The target is 2,4-dihydroxyhept-2-ene-1,7-dioic acid aldolase from Pseudomonadota, possibly just one domain of it, and the binder is a nanobody of 120 residues. The structures and binding outcomes described here all come from computation, not from measurement.

Target sequence: MTTQTLTATSIANIRTEKARGYLIQLCKHFAHKIDATFADNKGRIAFGAGVCELNAEDENILIAQVSTANETQLTTLEDVVERHLKRFALKEELSVQWVRD

Starting nanobody, numbered sequentially along the chain: QVQLQESGGGLVQPGGSLRLSCAASGSFRRMILMGWYRQAPGKQREQVATIFSNGDTYYADSVKGRFTISRDNAKNTVYLQMNSLKPEDTAVYYCNAFSLTRSGRLERSWGQGTQVTVSS

The nanobody sits against the target's strands and neighbouring loops. In CDR1, Arg29 and Arg30 form salt bridges with target Asp101, while Ile32 and Leu33 rest on target Ile11 and Ile61. CDR2 lays Phe52 and Tyr58 against target Arg15. CDR3 covers target Ile63 with Phe98 and Leu106 and reaches target Glu57 and Asp58 with Arg108. Framework residues Tyr37 and Gln47 also hydrogen-bond to that aspartate. Each candidate is made from, and compared with, the best design so far, called the parent.

The first candidate is R30Y, which replaces one of the arginines paired with target Asp101. Relative to the parent, it makes the predicted interaction much weaker. The complex has no reliable arrangement, so new contacts cannot be read. A bulky aromatic ring may be hard to accommodate beside this charged loop.

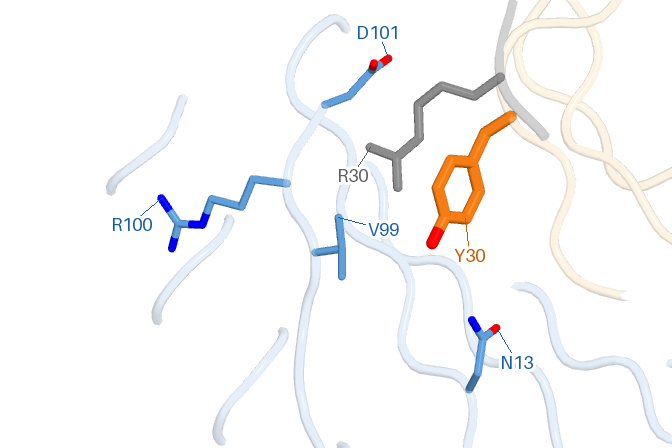
R30Y beside target Val99, Arg100 and Asp101, with the old side chain in gray, the new one in orange and target residues in blue. Each close-up shows one of several predicted models, with close polar atoms joined by dashes; only those that persist from model to model count as bonds in the text.

The binder next receives L33K, where leucine leans on target Ile61. The predicted outcome is a steep decline in binding, with no dependable docking. Lysine would bring a charge to a hydrocarbon contact and give up leucine's branched shape, and either could be costly.

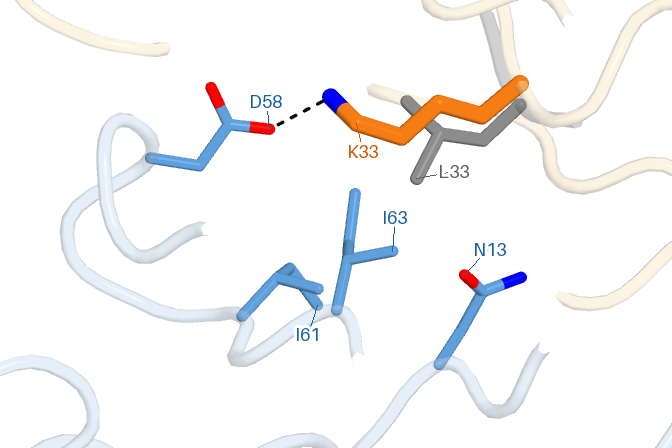
L33K with target Asn13, Asp58, Ile61 and Ile63.

L33M offers target Ile61 a different nonpolar partner in place of the same leucine. It is expected to render the binder far less potent, and again the placement is uncertain. Since methionine is hydrophobic but longer and more flexible, shape probably matters here as well as polarity.

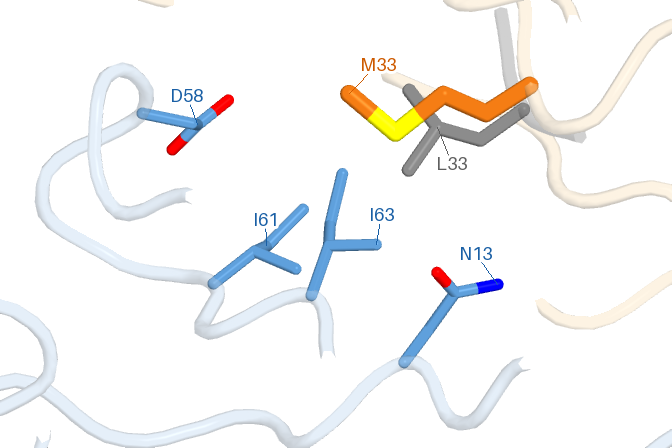
L33M with target Asn13, Asp58, Ile61 and Ile63.

R30I puts a branched aliphatic residue where arginine meets target Asp101. The modelled interaction becomes much weaker, leaving no trustworthy structure. Isoleucine and tyrosine both bring hydrophobic bulk to a polar site, a plausible shared problem, though there are no contacts to confirm it.

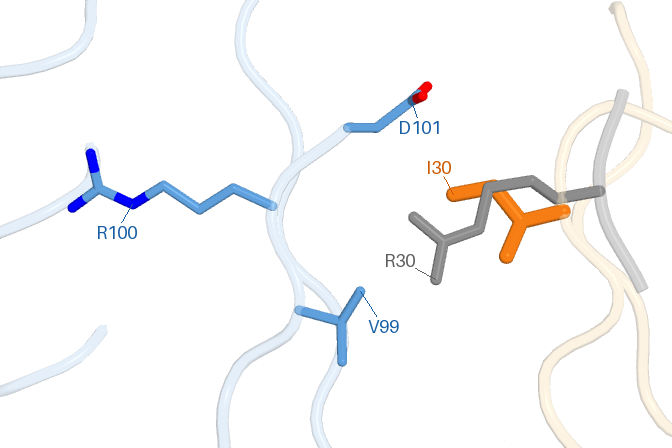
R30I near target Val99, Arg100 and Asp101.

R108N changes the CDR3 arginine that lies along target Glu57, hydrogen-bonds to its backbone and forms a salt bridge with target Asp58. The computed result is a sharp decline, and the nanobody finds no settled position. Asparagine probably lacks the reach and hydrogen-bonding head that this acidic loop suits.

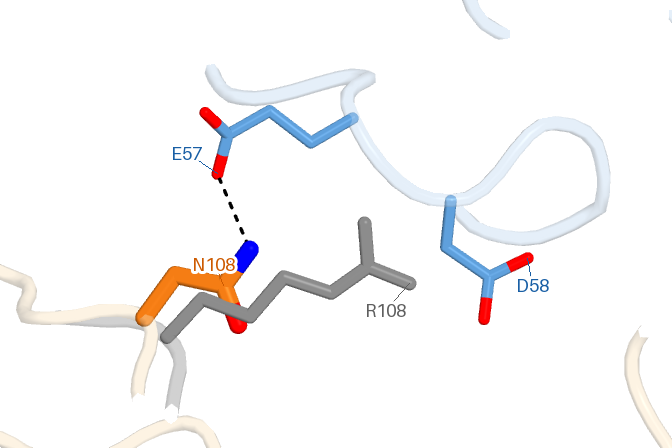
R108N with target Glu57 and Asp58.

L106P alters the leucine resting on target Asn55 and Ile63. The prediction is a far less potent binder whose placement cannot be trusted. Proline offers less side chain to cover these residues, and its ring may also distort the CDR3 backbone.

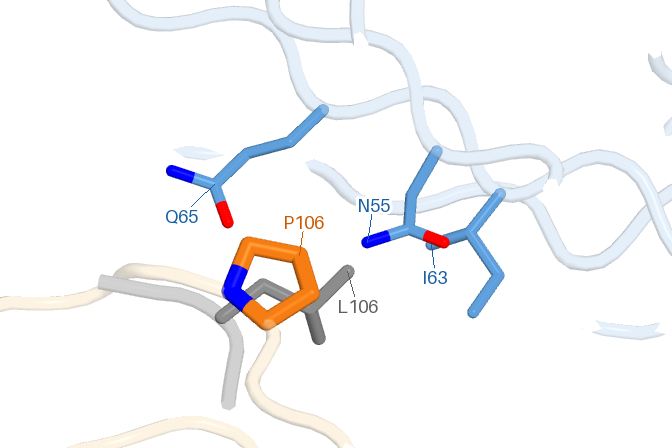
L106P with target Asn55, Ile63 and Gln65.

L100K replaces a CDR3 leucine that touches target Ile11 and Asp101. The predicted interaction is neither stronger nor weaker, so the parent stays. Lysine forms a salt bridge with that aspartate but leaves the isoleucine, and binder Leu33, Tyr37 and Gln47 gain some packing. The gains may simply offset the lost hydrophobic contact.

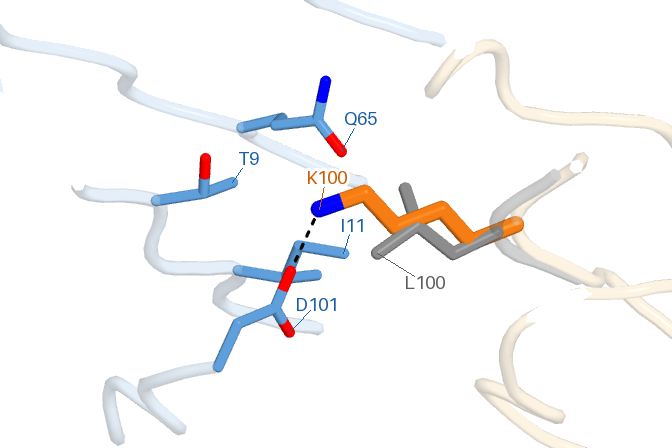
L100K with target Thr9, Ile11, Gln65 and Asp101.

R29F removes the other CDR1 arginine paired with target Asp101. Predicted binding declines greatly, and no convincing complex emerges. Phenylalanine can supply neither charge nor side-chain hydrogen bonds, which suggests that this position relies on polar contacts.

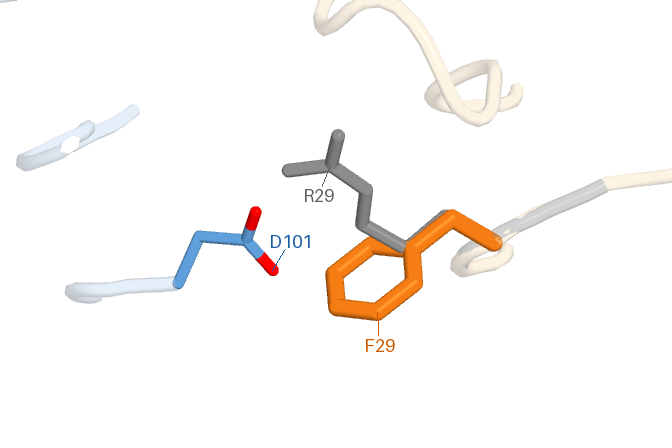
R29F, laid onto the parent's pose, beside target Asp101.

L106I swaps the leucine over target Asn55 and Ile63 for its isomer. This is expected to make the binder more potent, and the candidate becomes the parent. Isoleucine keeps both contacts and adds target Gln65, while binder Arg30 loses its salt bridge. Branching closer to the backbone probably fits these strands better.

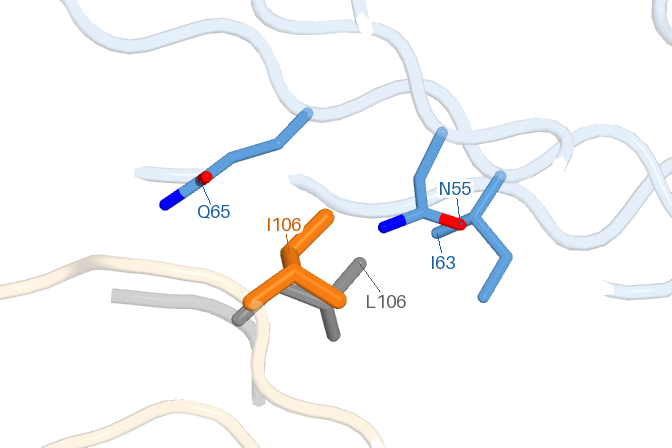
L106I with target Asn55, Ile63 and Gln65.

In this parent, binder Leu100 touches target Ile11, and the next mutation is L100R. The modelled interaction stays about the same, and the mutation is not kept. Arginine lies against target Thr9 and Gln65, hydrogen-bonds to both and pairs with target Asp101, and the salt bridge of binder Arg30 returns. As with lysine, the cost of taking polar groups out of water and leaving target Ile11 may cancel the gains.

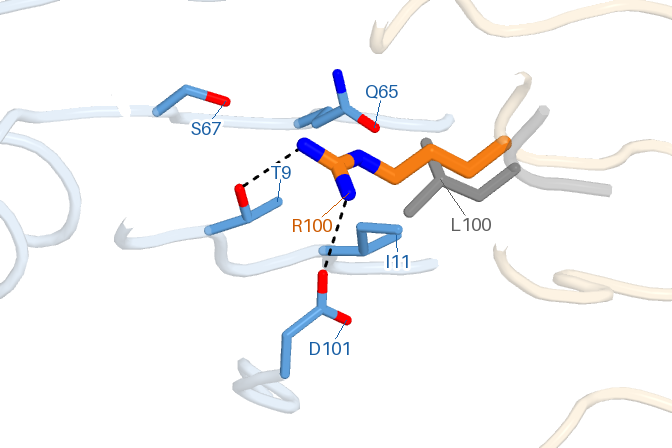
L100R with target Thr9, Ile11, Gln65, Ser67 and Asp101.

D56Y changes a CDR2 aspartate that has no consistent contact with the target. The outcome for predicted binding is essentially no change, so the parent stands. Tyrosine rests against target Gln97 and hydrogen-bonds to it. Binder Arg30 and Ile32 also gain hydrogen bonds, but Gln47 loses its bond to target Asp58. The new contact may be too peripheral to matter.

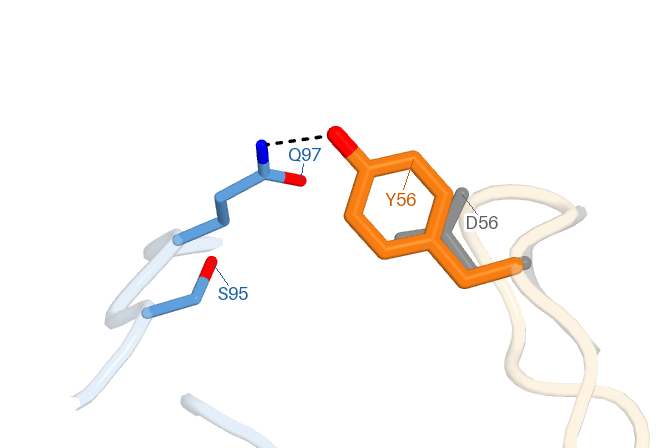
D56Y with target Ser95 and Gln97.

L33A shortens the leucine that meets target Ile61. The binder is predicted to be less potent, and the candidate is dropped. Alanine makes no lasting contact, presumably because a methyl group cannot span the gap. None of the three replacements reproduces leucine's apparent fit.

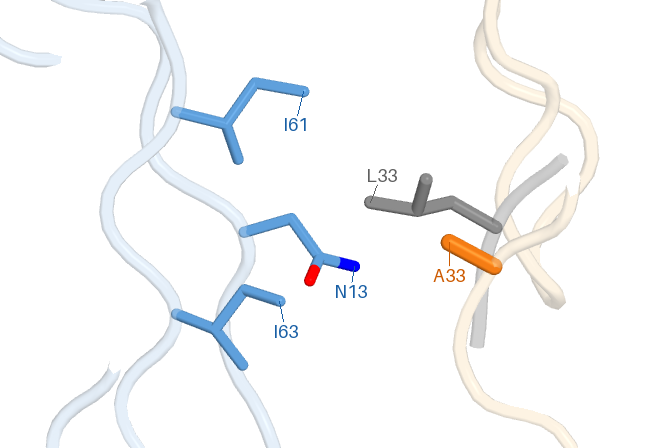
L33A with target Asn13, Ile61 and Ile63.

I106S replaces the isoleucine covering target Asn55, Ile63 and Gln65. The computed interaction becomes much weaker. Serine only hydrogen-bonds to the glutamine. Elsewhere, binder Leu33, Gln47 and Phe52 lose contacts, although Arg30 and Arg108 gain salt bridges. Hydrophobic coverage at this position seems to steady the wider interface in a way that extra polar contacts cannot.

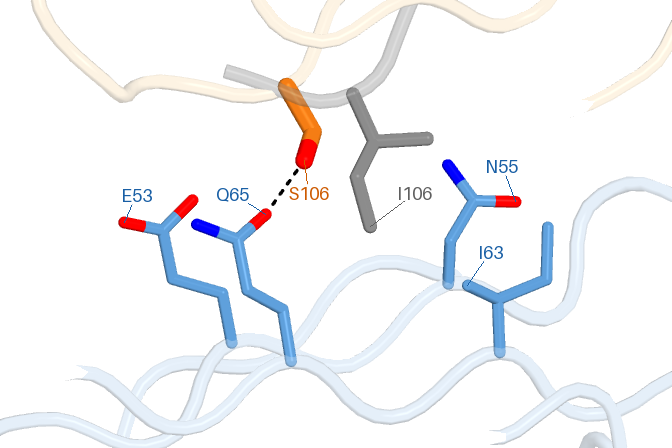
I106S with target Glu53, Asn55, Ile63 and Gln65.

G104L adds a side chain to a CDR3 glycine whose backbone hydrogen-bonds to target Gln65. The predicted outcome is an improvement, and this candidate takes over as parent. The backbone bond persists and binder Arg30 regains its salt bridge with target Asp101. Leucine makes no new contact that explains the gain, though replacing glycine may steady the loop.

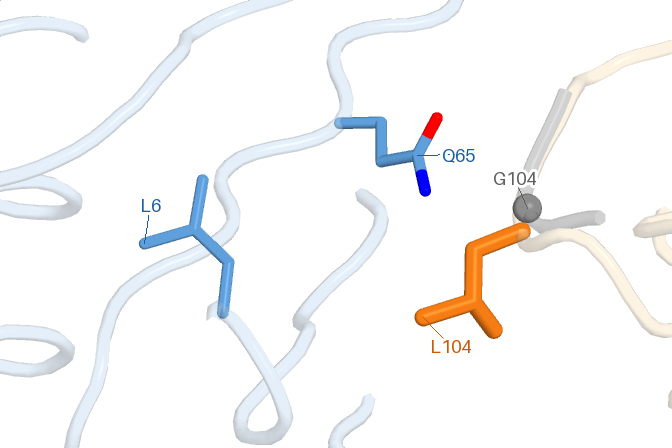
G104L with target Leu6 and Gln65.

Binder Arg30 now touches target Ile11, hydrogen-bonds to the backbone of target Val99 and Arg100, and pairs with target Asp101. The next candidate, R30S, is expected to bind more potently and becomes the parent. Serine only grazes target Ile11 and Asp101, but binder Arg29 now lies against target Thr9 and hydrogen-bonds to it. A small polar residue may let its neighbour settle without the hydrophobic bulk of tyrosine or isoleucine, although those were tested in the starting design. The salt bridge at position 30 appears dispensable.

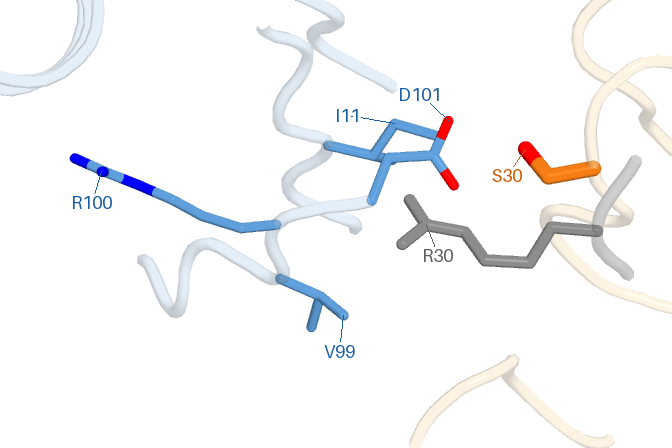
R30S with target Ile11, Val99, Arg100 and Asp101.

Y58W enlarges the CDR2 ring that rests on target Arg15. The predicted interaction is about as strong as the parent's, and tyrosine stays. Tryptophan only brushes the arginine, so its extra surface seems to go unused.

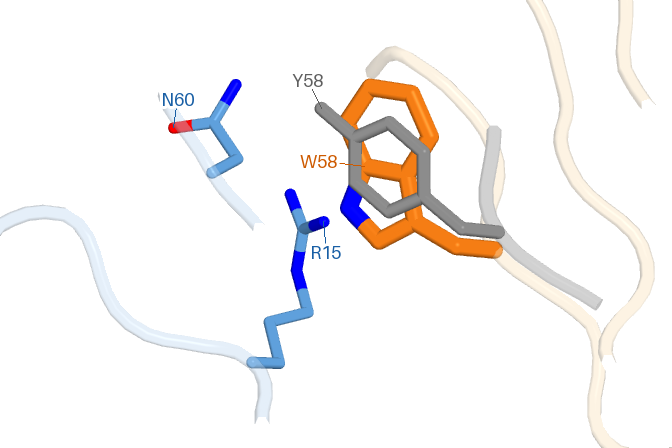
Y58W with target Arg15 and Asn60.

R108K changes an arginine that, in this parent, lies along target Glu57 and hydrogen-bonds to its backbone. Modelled binding declines, and the mutation is discarded. Lysine still touches the glutamate but loses the hydrogen bond. Together with the asparagine result, this suggests that arginine's long reach and guanidinium group matter beyond positive charge alone.

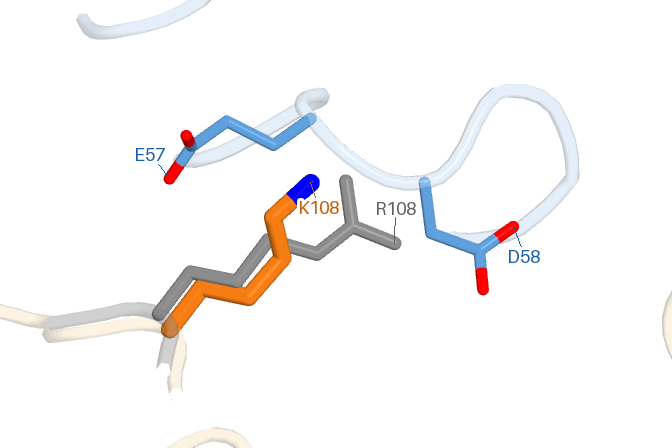
R108K with target Glu57 and Asp58.

S53I replaces a CDR2 serine that only skims target Asn13 and Val99. The binder is predicted to become more potent, and the mutation is kept. Isoleucine settles against target Ile11 and Val99, probably covering a hydrophobic patch that serine was too small and polar to use.

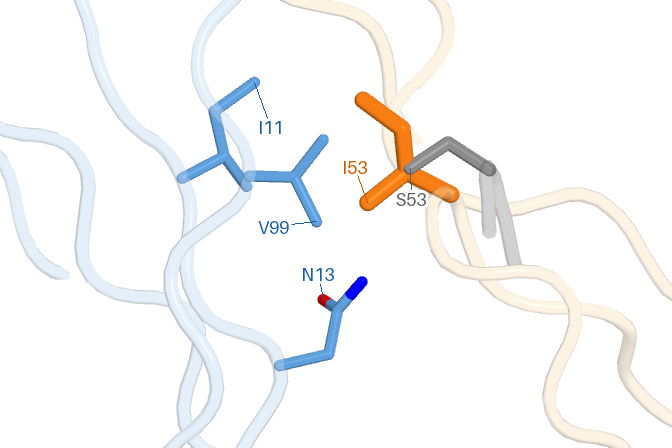
S53I with target Ile11, Asn13 and Val99.

The best design overall is R30S/S53I/G104L/L106I, which has a confidently modelled interface and is predicted to bind far better than the start.

Final sequence: QVQLQESGGGLVQPGGSLRLSCAASGSFRSMILMGWYRQAPGKQREQVATIFINGDTYYADSVKGRFTISRDNAKNTVYLQMNSLKPEDTAVYYCNAFSLTRSLRIERSWGQGTQVTVSS

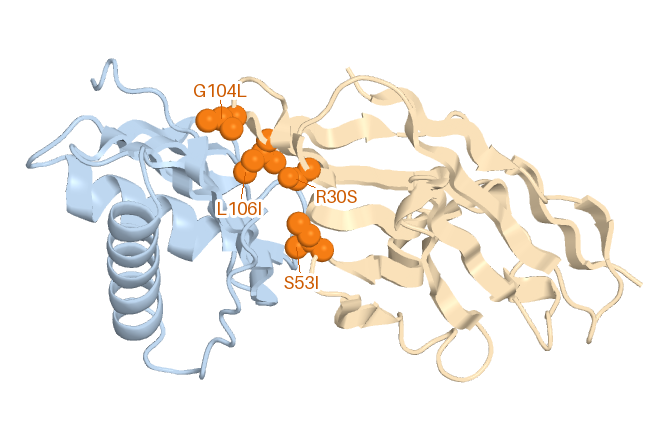
The whole final complex, with the target in pale blue, the binder in pale orange and the side chains that differ from the start as orange spheres.

For this target, the predictions favor well-fitted nonpolar side chains over its exposed Ile11, Ile61, Ile63 and Val99. In the binder, that means leucine at 33 and isoleucine at 53 and 106, supported by Ile32, Phe52 and Phe98, which were not varied. Around that centre, they favor binder Arg29 reaching target Thr9 and Asp101, and binder Arg108 bonding to the backbone of target Glu57. Position 30 does best with a small polar serine, which hydrogen-bonds to target Asp101 in the final model, and position 104 does better with leucine than glycine.

The changes to avoid, by these predictions, are hydrophobic bulk at binder positions 29 and 30, a charged, longer or shorter residue at 33, proline or serine at 106, and asparagine or lysine at 108. Positive charge at 100 and larger aromatic side chains at 56 and 58 are tolerated but bring no clear predicted gain.